The target is the bacterial DNA protection during starvation protein 2: MKTDIGIKENDTKVVAGLLNKLLSDENVLYTKVRNAHWNVEGPDFHAQHVFFEELYTELAEIIDEVAERVRAIGHYAVGTMKEFLELTQLTEMKYKKNDSQGLISELLNDYESLIISLREDIKLAEEHNDAGTEDFLVGLLEKHEKNAWMLRSHLR

The starting design is a 67-residue minibinder: MNPYERLEVIAAGMTLAETRALSAEVRGKAAAAEAGSDEYDRLIRINYIVNPAKHDRFYQDIREGRQ

Computed backbone of the complex, before any changes:
Amino acid sequence: MKTDIGIKENDTKVVAGLLNKLLSDENVLYTKVRNAHWNVEGPDFHAQHVFFEELYTELAEIIDEVAERVRAIGHYAVGTMKEFLELTQLTEMKYKKNDSQGLISELLNDYESLIISLREDIKLAEEHNDAGTEDFLVGLLEKHEKNAWMLRSHLR
Amino acid sequence: MNPYERLEVIAAGMTLAETRALSAEVRGKAAAAEAGSDEYDRLIRINYIVNPAKHDRFYQDIREGRQ
């Protein structure tokens, strides 16, 4: 059954494309944060192990919400690792040492990349008549800005 | 101009489809390379250049009506 929610299909198609690209970024970021959680070493291990768990736990909720927003506006969410890697702006984890500073620095760059693209996504959702997605994305932007601050605070 | 700076210039002129194809090719080669090798590291570094270009073309296509 086709979705009939007062937004033209050409507009929901564009918005679903934005959301699927975001979903891909969030999945890659999630995997990178989990990598950091598993592999961090050093005198701050316990603090960072817990911190990274808090980050990826929130990312898991965000991933579900983004995928469900794609469904709610009448399109299918992407859901394979191949699709995530094809669509994402992010590159898989490059930092090879296990110190928290290097891991956090790479993750911060990724969070900031998402923050920047979310600003464009918000504008495009508005321009394509999807106020619900616009509001949803503002909420994600704020969550990512908070966590970028938390990450940045570790780098002095 | 080093090879990475040249790639950055080339990638800025690619279409979205071209950047996606290049990124996929690089990922395929990286999957075949020995983890931790210089070849693997080079391929990952190439993706750090290609993925931002892919991202920029994605939004540019939407803005220009190519979706």

The site combines a helical surface of the target, including L18, K21, S117, E120, D121 and L124, with the stretch from L85 to K96, much of it loop. The binder meets it mainly through its third helix, with help from its second. All structures and binding changes here are computed from predicted interfaces, not measured. Mutations are always in the binder, and each candidate is built on and compared with the incumbent, the best design so far.

In the starting binder, R27 rests on the target's L85 and hydrogen-bonds to its backbone, N51 holds target residues Q89 to T91, and Y59 lies across the target's L18, E120, D121 and L124. What is the verdict on R27I+N51S+Y59Q?

Strongly detrimental, by prediction. The model cannot place this binder with confidence. Trading a broad ring for glutamine and shortening a hydrogen-bonding side chain could each be costly, but the mutations come together and none can be singled out.

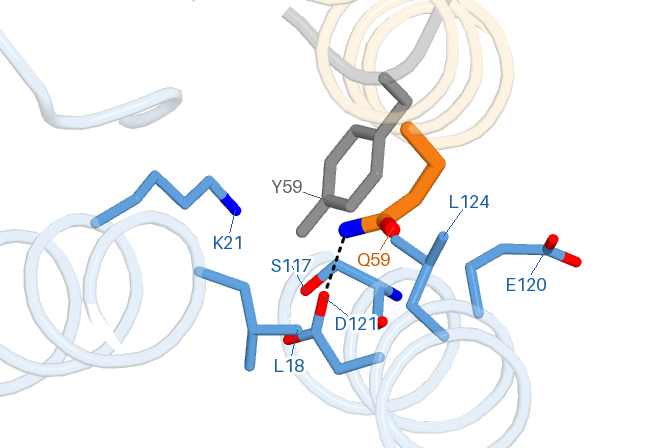
Y59Q beside the target's L18, K21, E120, D121 and L124, with the old side chain gray, the new one orange and target residues blue. Here and below, any dashes link polar atoms that lie close in one sampled model; the description keeps to bonds found in a majority of the models.

Binder R63 forms salt bridges with the target's E120 and E127 and leans on L124. Is R63L tolerated without loss of affinity?

No, predicted affinity falls sharply. The binder shifts to another pose, where L63 only grazes the target's Y76 and V78. Leucine cannot pair with glutamates, which suggests that arginine's charge helps locate this end of the helix.

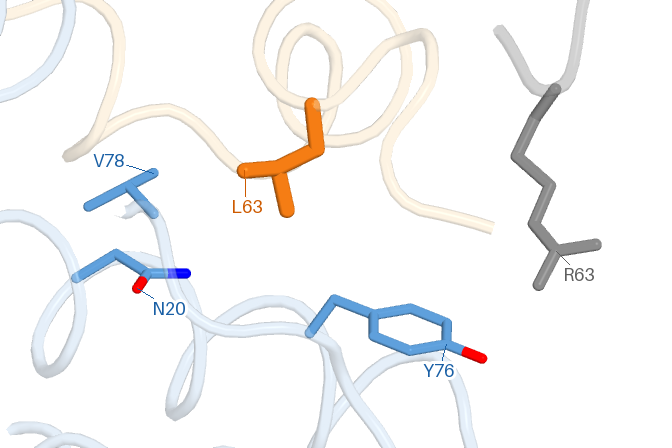
R63L in superimposed models, with the target's N20, Y76 and V78.

R20, on the binder's second helix, sits against the target's E86. Should I worry that R20S might wreck binding?

No, it seems to leave predicted binding about where it is. S20 makes no lasting contact, and a few contacts along the third helix lapse, while binder Y40 gains one with the target's K96. The touch on E86 appears dispensable. The starting design remains the incumbent.

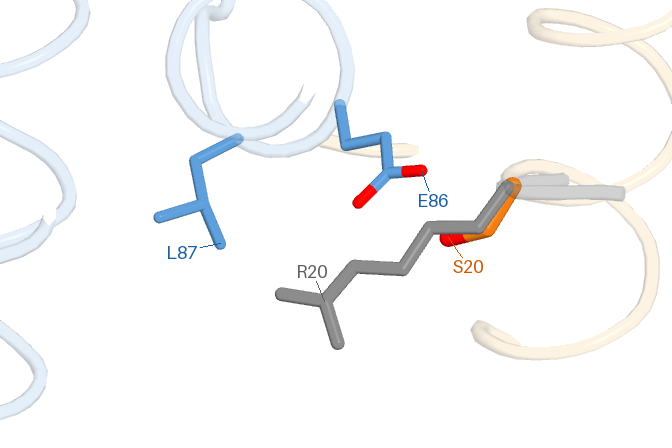
R20S with the target's E86 and L87.

Binder H55 hydrogen-bonds to the target's K21 and Q89 and presses against Q89 and S117. How does H55N fare?

It is predicted to be highly beneficial and becomes the incumbent. N55 keeps the hydrogen bonds to K21 and Q89 and adds one to S117, while binder Y59 gains a bond to K21. A compact amide, able to donate and accept hydrogen bonds, probably fits this polar niche better than the ring does.

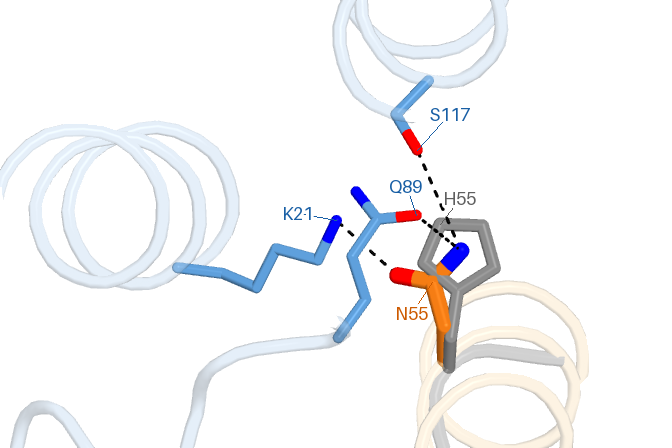
H55N among the target's K21, Q89 and S117.

Binder R27 holds the target's L85, N55 bonds to its K21, Q89 and S117, and the binder's terminal Q67 has no regular partner. Does affinity survive R27Q+N55T+Q67F?

Not fully: the model expects weaker binding. Q27 bonds instead to the target's E92 backbone and F67 settles against its V14 and G17, but T55 merely brushes Q89. Losing the hydrogen bonds at position 55 is a plausible cause, though this candidate does not isolate it.

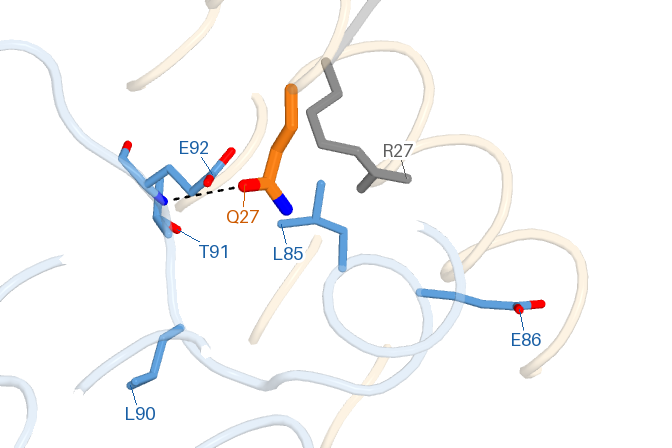
R27Q with the target's L85, E86, L90, T91 and E92.

Binder R27 meets the target's L85 through both packing and a backbone hydrogen bond. Is R27M cause for concern?

Yes, binding is predicted to worsen greatly. The pose changes, leaving M27 against the target's Q89. Methionine is long and flexible but lacks a polar tip, which may matter beside exposed backbone, though the contacts do not fully explain so large a loss.

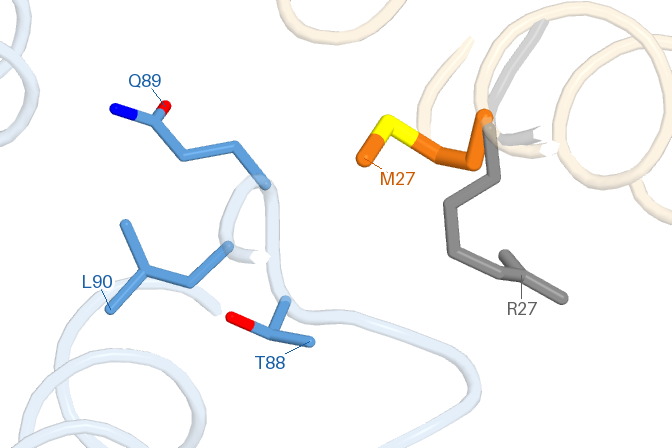
R27M in superimposed models, with the target's T88, Q89 and L90.

Q67, at the end of the binder, has no consistent contact with the target. What is the verdict on Q67L?

Neutral in the model, so it is not carried forward. L67 only skims the target's V14, probably burying too little surface to matter.

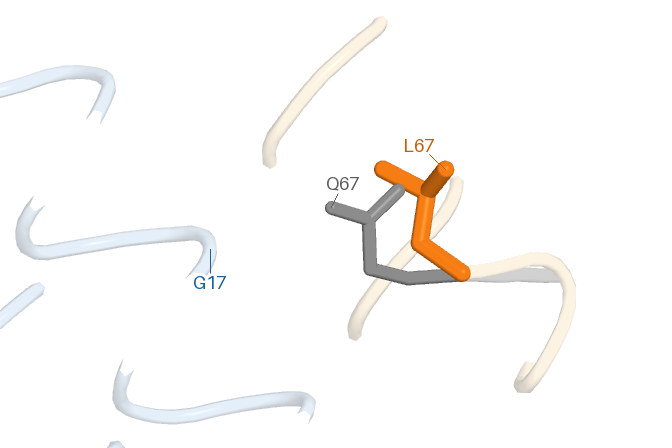
Q67L with the target's G17.

Binder N55 sits amid hydrogen bonds to the target's K21, Q89 and S117. Is N55W tolerated?

No, a large loss of affinity is predicted, and no reliable pose emerges. Tryptophan is probably too bulky for the niche, and its ring cannot reproduce the amide's bonding pattern.

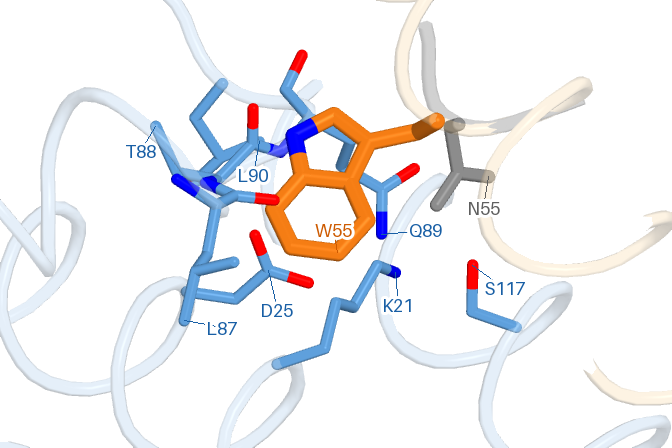
N55W superimposed on the incumbent, with target residues including K21, Q89 and S117.

And N55D, at that same binder position between the target's K21, Q89 and S117: should I fear for binding?

Yes, predicted binding is much weaker. The binder takes a different pose, with D55 finding no steady partner. Aspartate matches asparagine in size and might seem suited to a lysine, but it cannot donate hydrogen bonds and brings negative charge near the target's E120 and D121. Size alone appears insufficient.

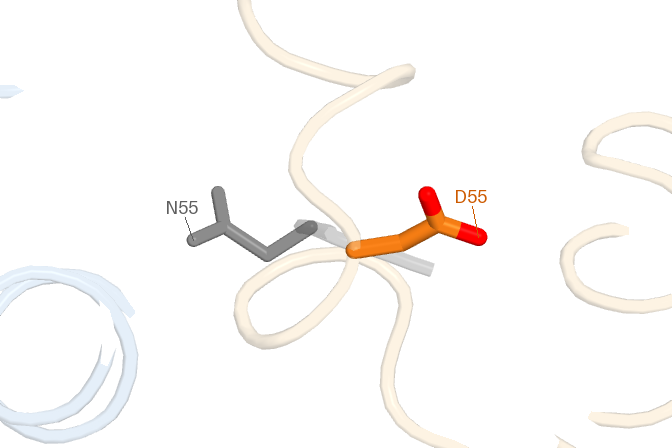
N55D in superimposed models, with no target residues drawn.

Binder Y59 now covers the target's L18, S117, E120, D121 and L124 and hydrogen-bonds to K21 and D121. Where does the model come down on Y59R?

It predicts severe harm and finds no trustworthy pose. Arginine might seem a match for the nearby acids, but it presumably cannot replace a flat ring against the leucines, and it would bring positive charge close to K21.

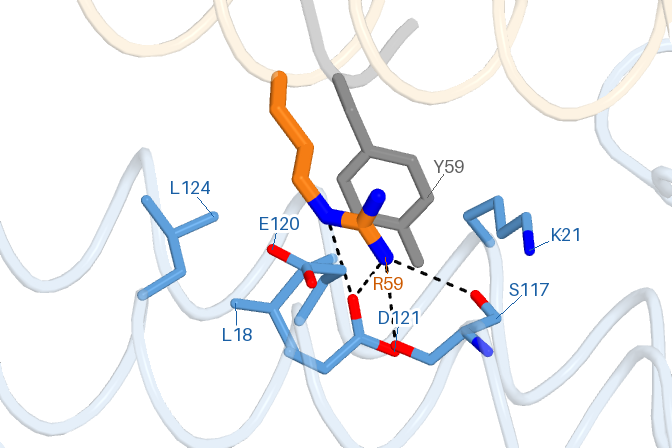
Y59R with the target's L18, K21, S117, E120, D121 and L124.

Binder I62 nestles against the target's L18 and L124. Can I62T be made without losing affinity?

No, computed affinity drops steeply. The binder moves, and T62 makes only glancing contact with the target's E83. Threonine keeps the branched shape but is smaller and polar, so it likely covers the leucines poorly.

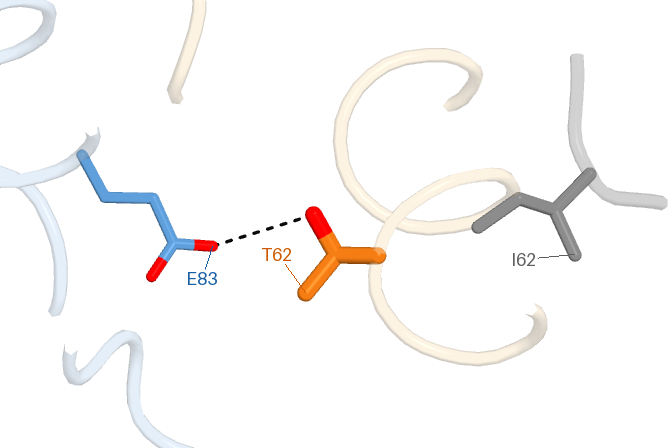
I62T in superimposed models, with the target's E83.

Binder Y48 rests on the target's T91 and hydrogen-bonds to its E106. Should I be nervous about Y48K?

No, it should enhance binding, and it becomes the incumbent. K48 stays against T91 and forms a salt bridge with E106, a likely source of the gain. The surroundings adjust too: the backbones of binder A31 and A33 bond to the target's K94, and A35 packs against it. Some contacts lapse, including the hydrogen bond from binder R27 to the target's L85.

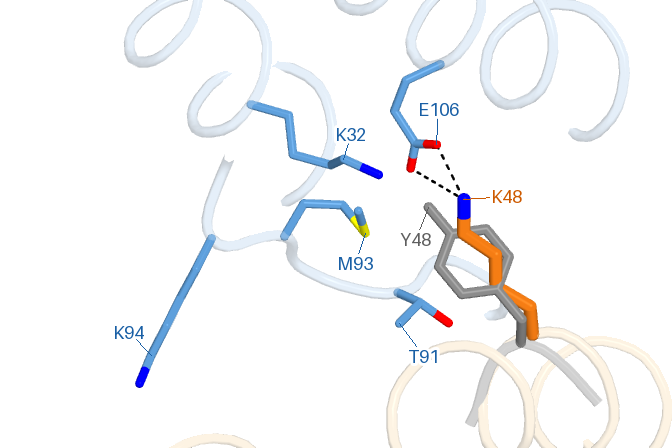
Y48K with the target's K32, T91, M93, K94 and E106.

Binder T19 has no regular contact, while the backbones of A30 and N47 hydrogen-bond to the target's K94 and T91, respectively. What is the verdict on T19L+A30S+N47Q?

Beneficial, by prediction, and the new incumbent carries all three mutations. L19 still has no target partner, S30 hardly reaches K94, and Q47 lies against T91. The contacts do not clearly explain the gain, and no single mutation can take the credit.

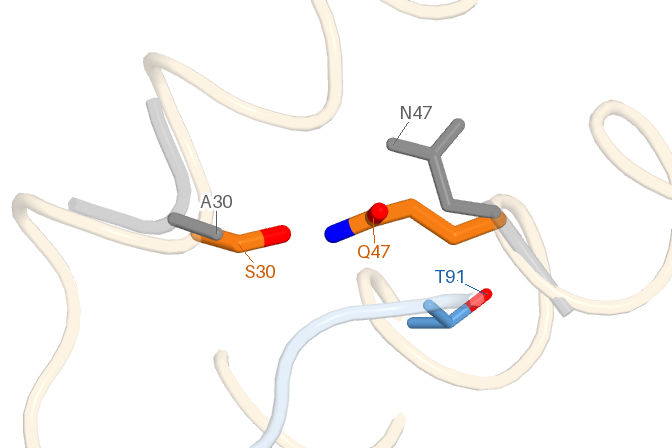
N47Q and A30S, with the target's T91.

Binder Y59 spans the target's surface from L18 and K21 to D121 and L124. Is Y59D tolerated without loss of affinity?

No, the predicted loss is large. The pose changes and D59 keeps no stable contact. A short acid gives up the ring's coverage and would face the target's E120 and D121. With arginine also faring badly, the position seems to need aromatic packing more than a charge of either sign.

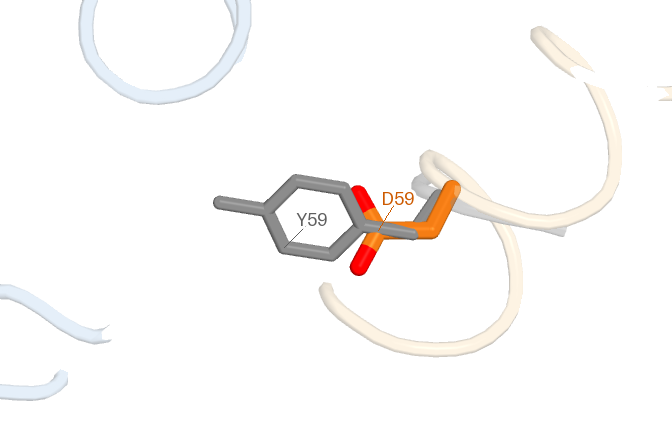
Y59D in superimposed models, with no target residues drawn.

Binder N55 still bonds to the target's K21, Q89 and S117. Might N55Y wreck binding?

Yes, binding is expected to suffer badly. Y55 packs against Q89 and S117, but the position's hydrogen bonds vanish, and binder Y59 loses its hold on the target's K21. Packing apparently cannot substitute for the polar network, and a large ring seems to disturb its neighbor as well.

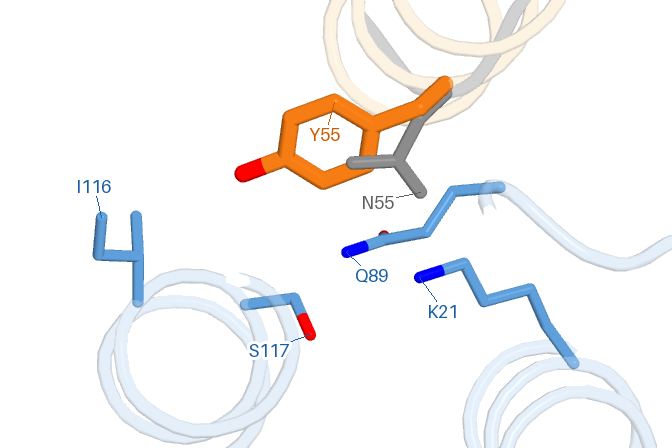
N55Y with the target's K21, Q89, I116 and S117.

Binder A31 and Y40 both engage the target's K94, while N51 touches its Q89 and hydrogen-bonds to T91 and the L90 backbone. How does A31G+Y40M+N51Y fare?

It is predicted to be detrimental. G31 and M40 make no lasting contact, and binder A33 and A35 also let go of K94. Y51 lies on the target's L90 and T91 without hydrogen-bonding to them. Either the loosened grip on K94 or the missing bonds at position 51 could be responsible.

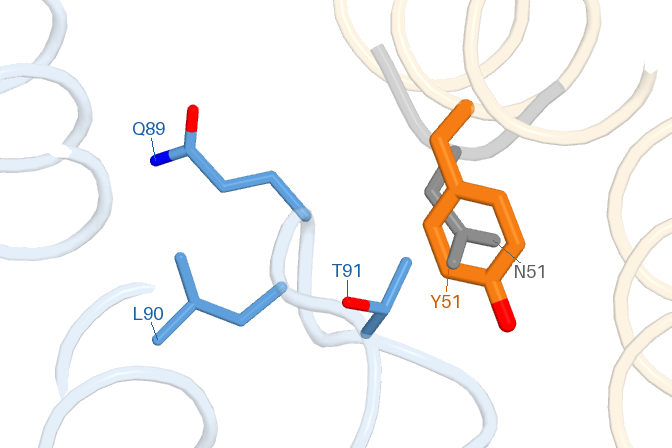
N51Y with the target's Q89, L90 and T91.

In this incumbent, binder R27 only packs against the target's L85. Is R27Q tolerated on its own?

Yes, with predicted affinity about unchanged, so the incumbent stays. Q27 just grazes the target's E92. Arginine's backbone hydrogen bond has already gone, perhaps leaving little to lose. Glutamine also stays polar, unlike methionine, but those mutations are tested in different backgrounds, which limits the comparison.

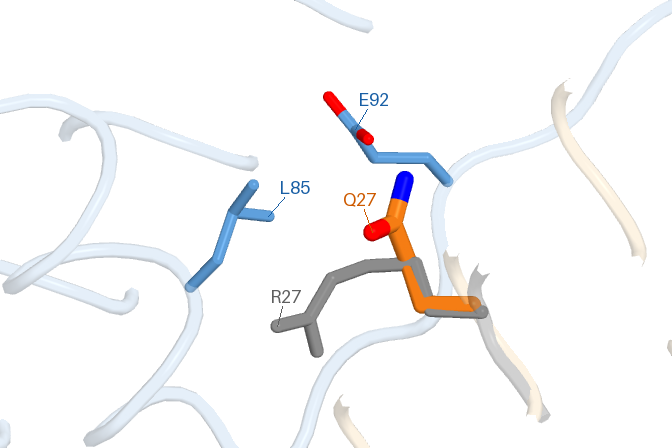
R27Q with the target's L85 and E92.

Binder R20 leans on the target's E86, G36 scarcely reaches its K96, and R63 pairs with its E120 and E127. Should I worry about R20N+G36E+R63Q?

Yes, predicted binding worsens. N20 makes only faint contact with E86, while E36 packs on K96 and bonds to the target's K97 backbone. Q63 keeps a hydrogen bond to E120 but loses the salt bridges and the contact with L124. Given the separate results for R20S and R63L, position 63 is the likeliest cause, though that remains an inference.

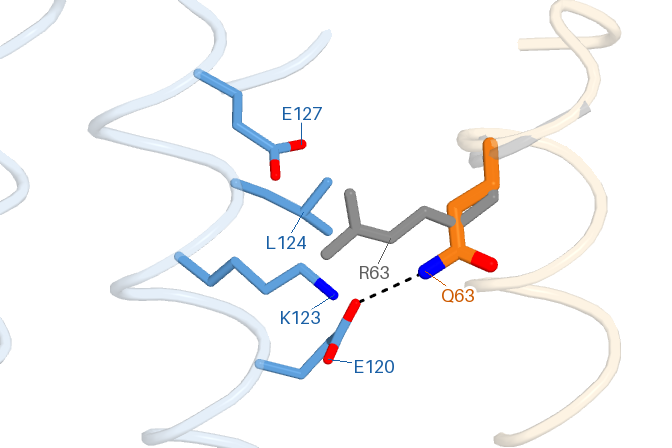
R63Q with the target's E120, K123, L124 and E127.

The best design overall carries T19L+A30S+N47Q+Y48K+H55N. It is predicted to bind far better than the starting design, with a confidently modelled interface.

Its sequence is: MNPYERLEVIAAGMTLAELRALSAEVRGKSAAAEAGSDEYDRLIRIQKIVNPAKNDRFYQDIREGRQ

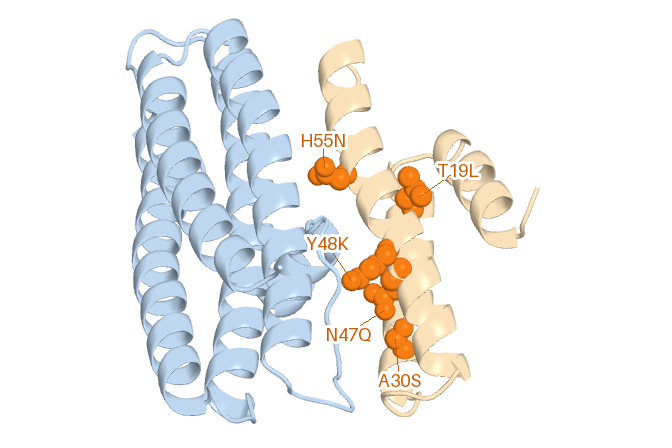
The whole final complex, with the target pale blue, the binder pale orange and side chains that differ from the start as orange spheres.

So what does this target want from a binder? The predictions favor an interface carried by the third helix. Binder position 55 does best with asparagine, a small neutral donor and acceptor among the target's K21, Q89 and S117. Position 59 favors tyrosine, packing on the target's L18 and L124 while bonding to K21 and D121, and position 62 favors a hydrophobic side chain such as isoleucine. Positive charges suit the flanks, with K48 facing the target's E106 and R63 facing its E120 and E127.

Binder N51 and K54 bond along the target's L85 to T91 stretch, F58 covers its L18 and K21, and binder residues from A31 to Y40 cradle its K94, though their individual contributions are not isolated. Positions 20 and 67 look more forgiving, and 27 accepts glutamine in the improved binder.

The predictions argue against large rings or an acid at 55, a charged residue at 59, a small polar one at 62, methionine at 27, and removing the charge at 63.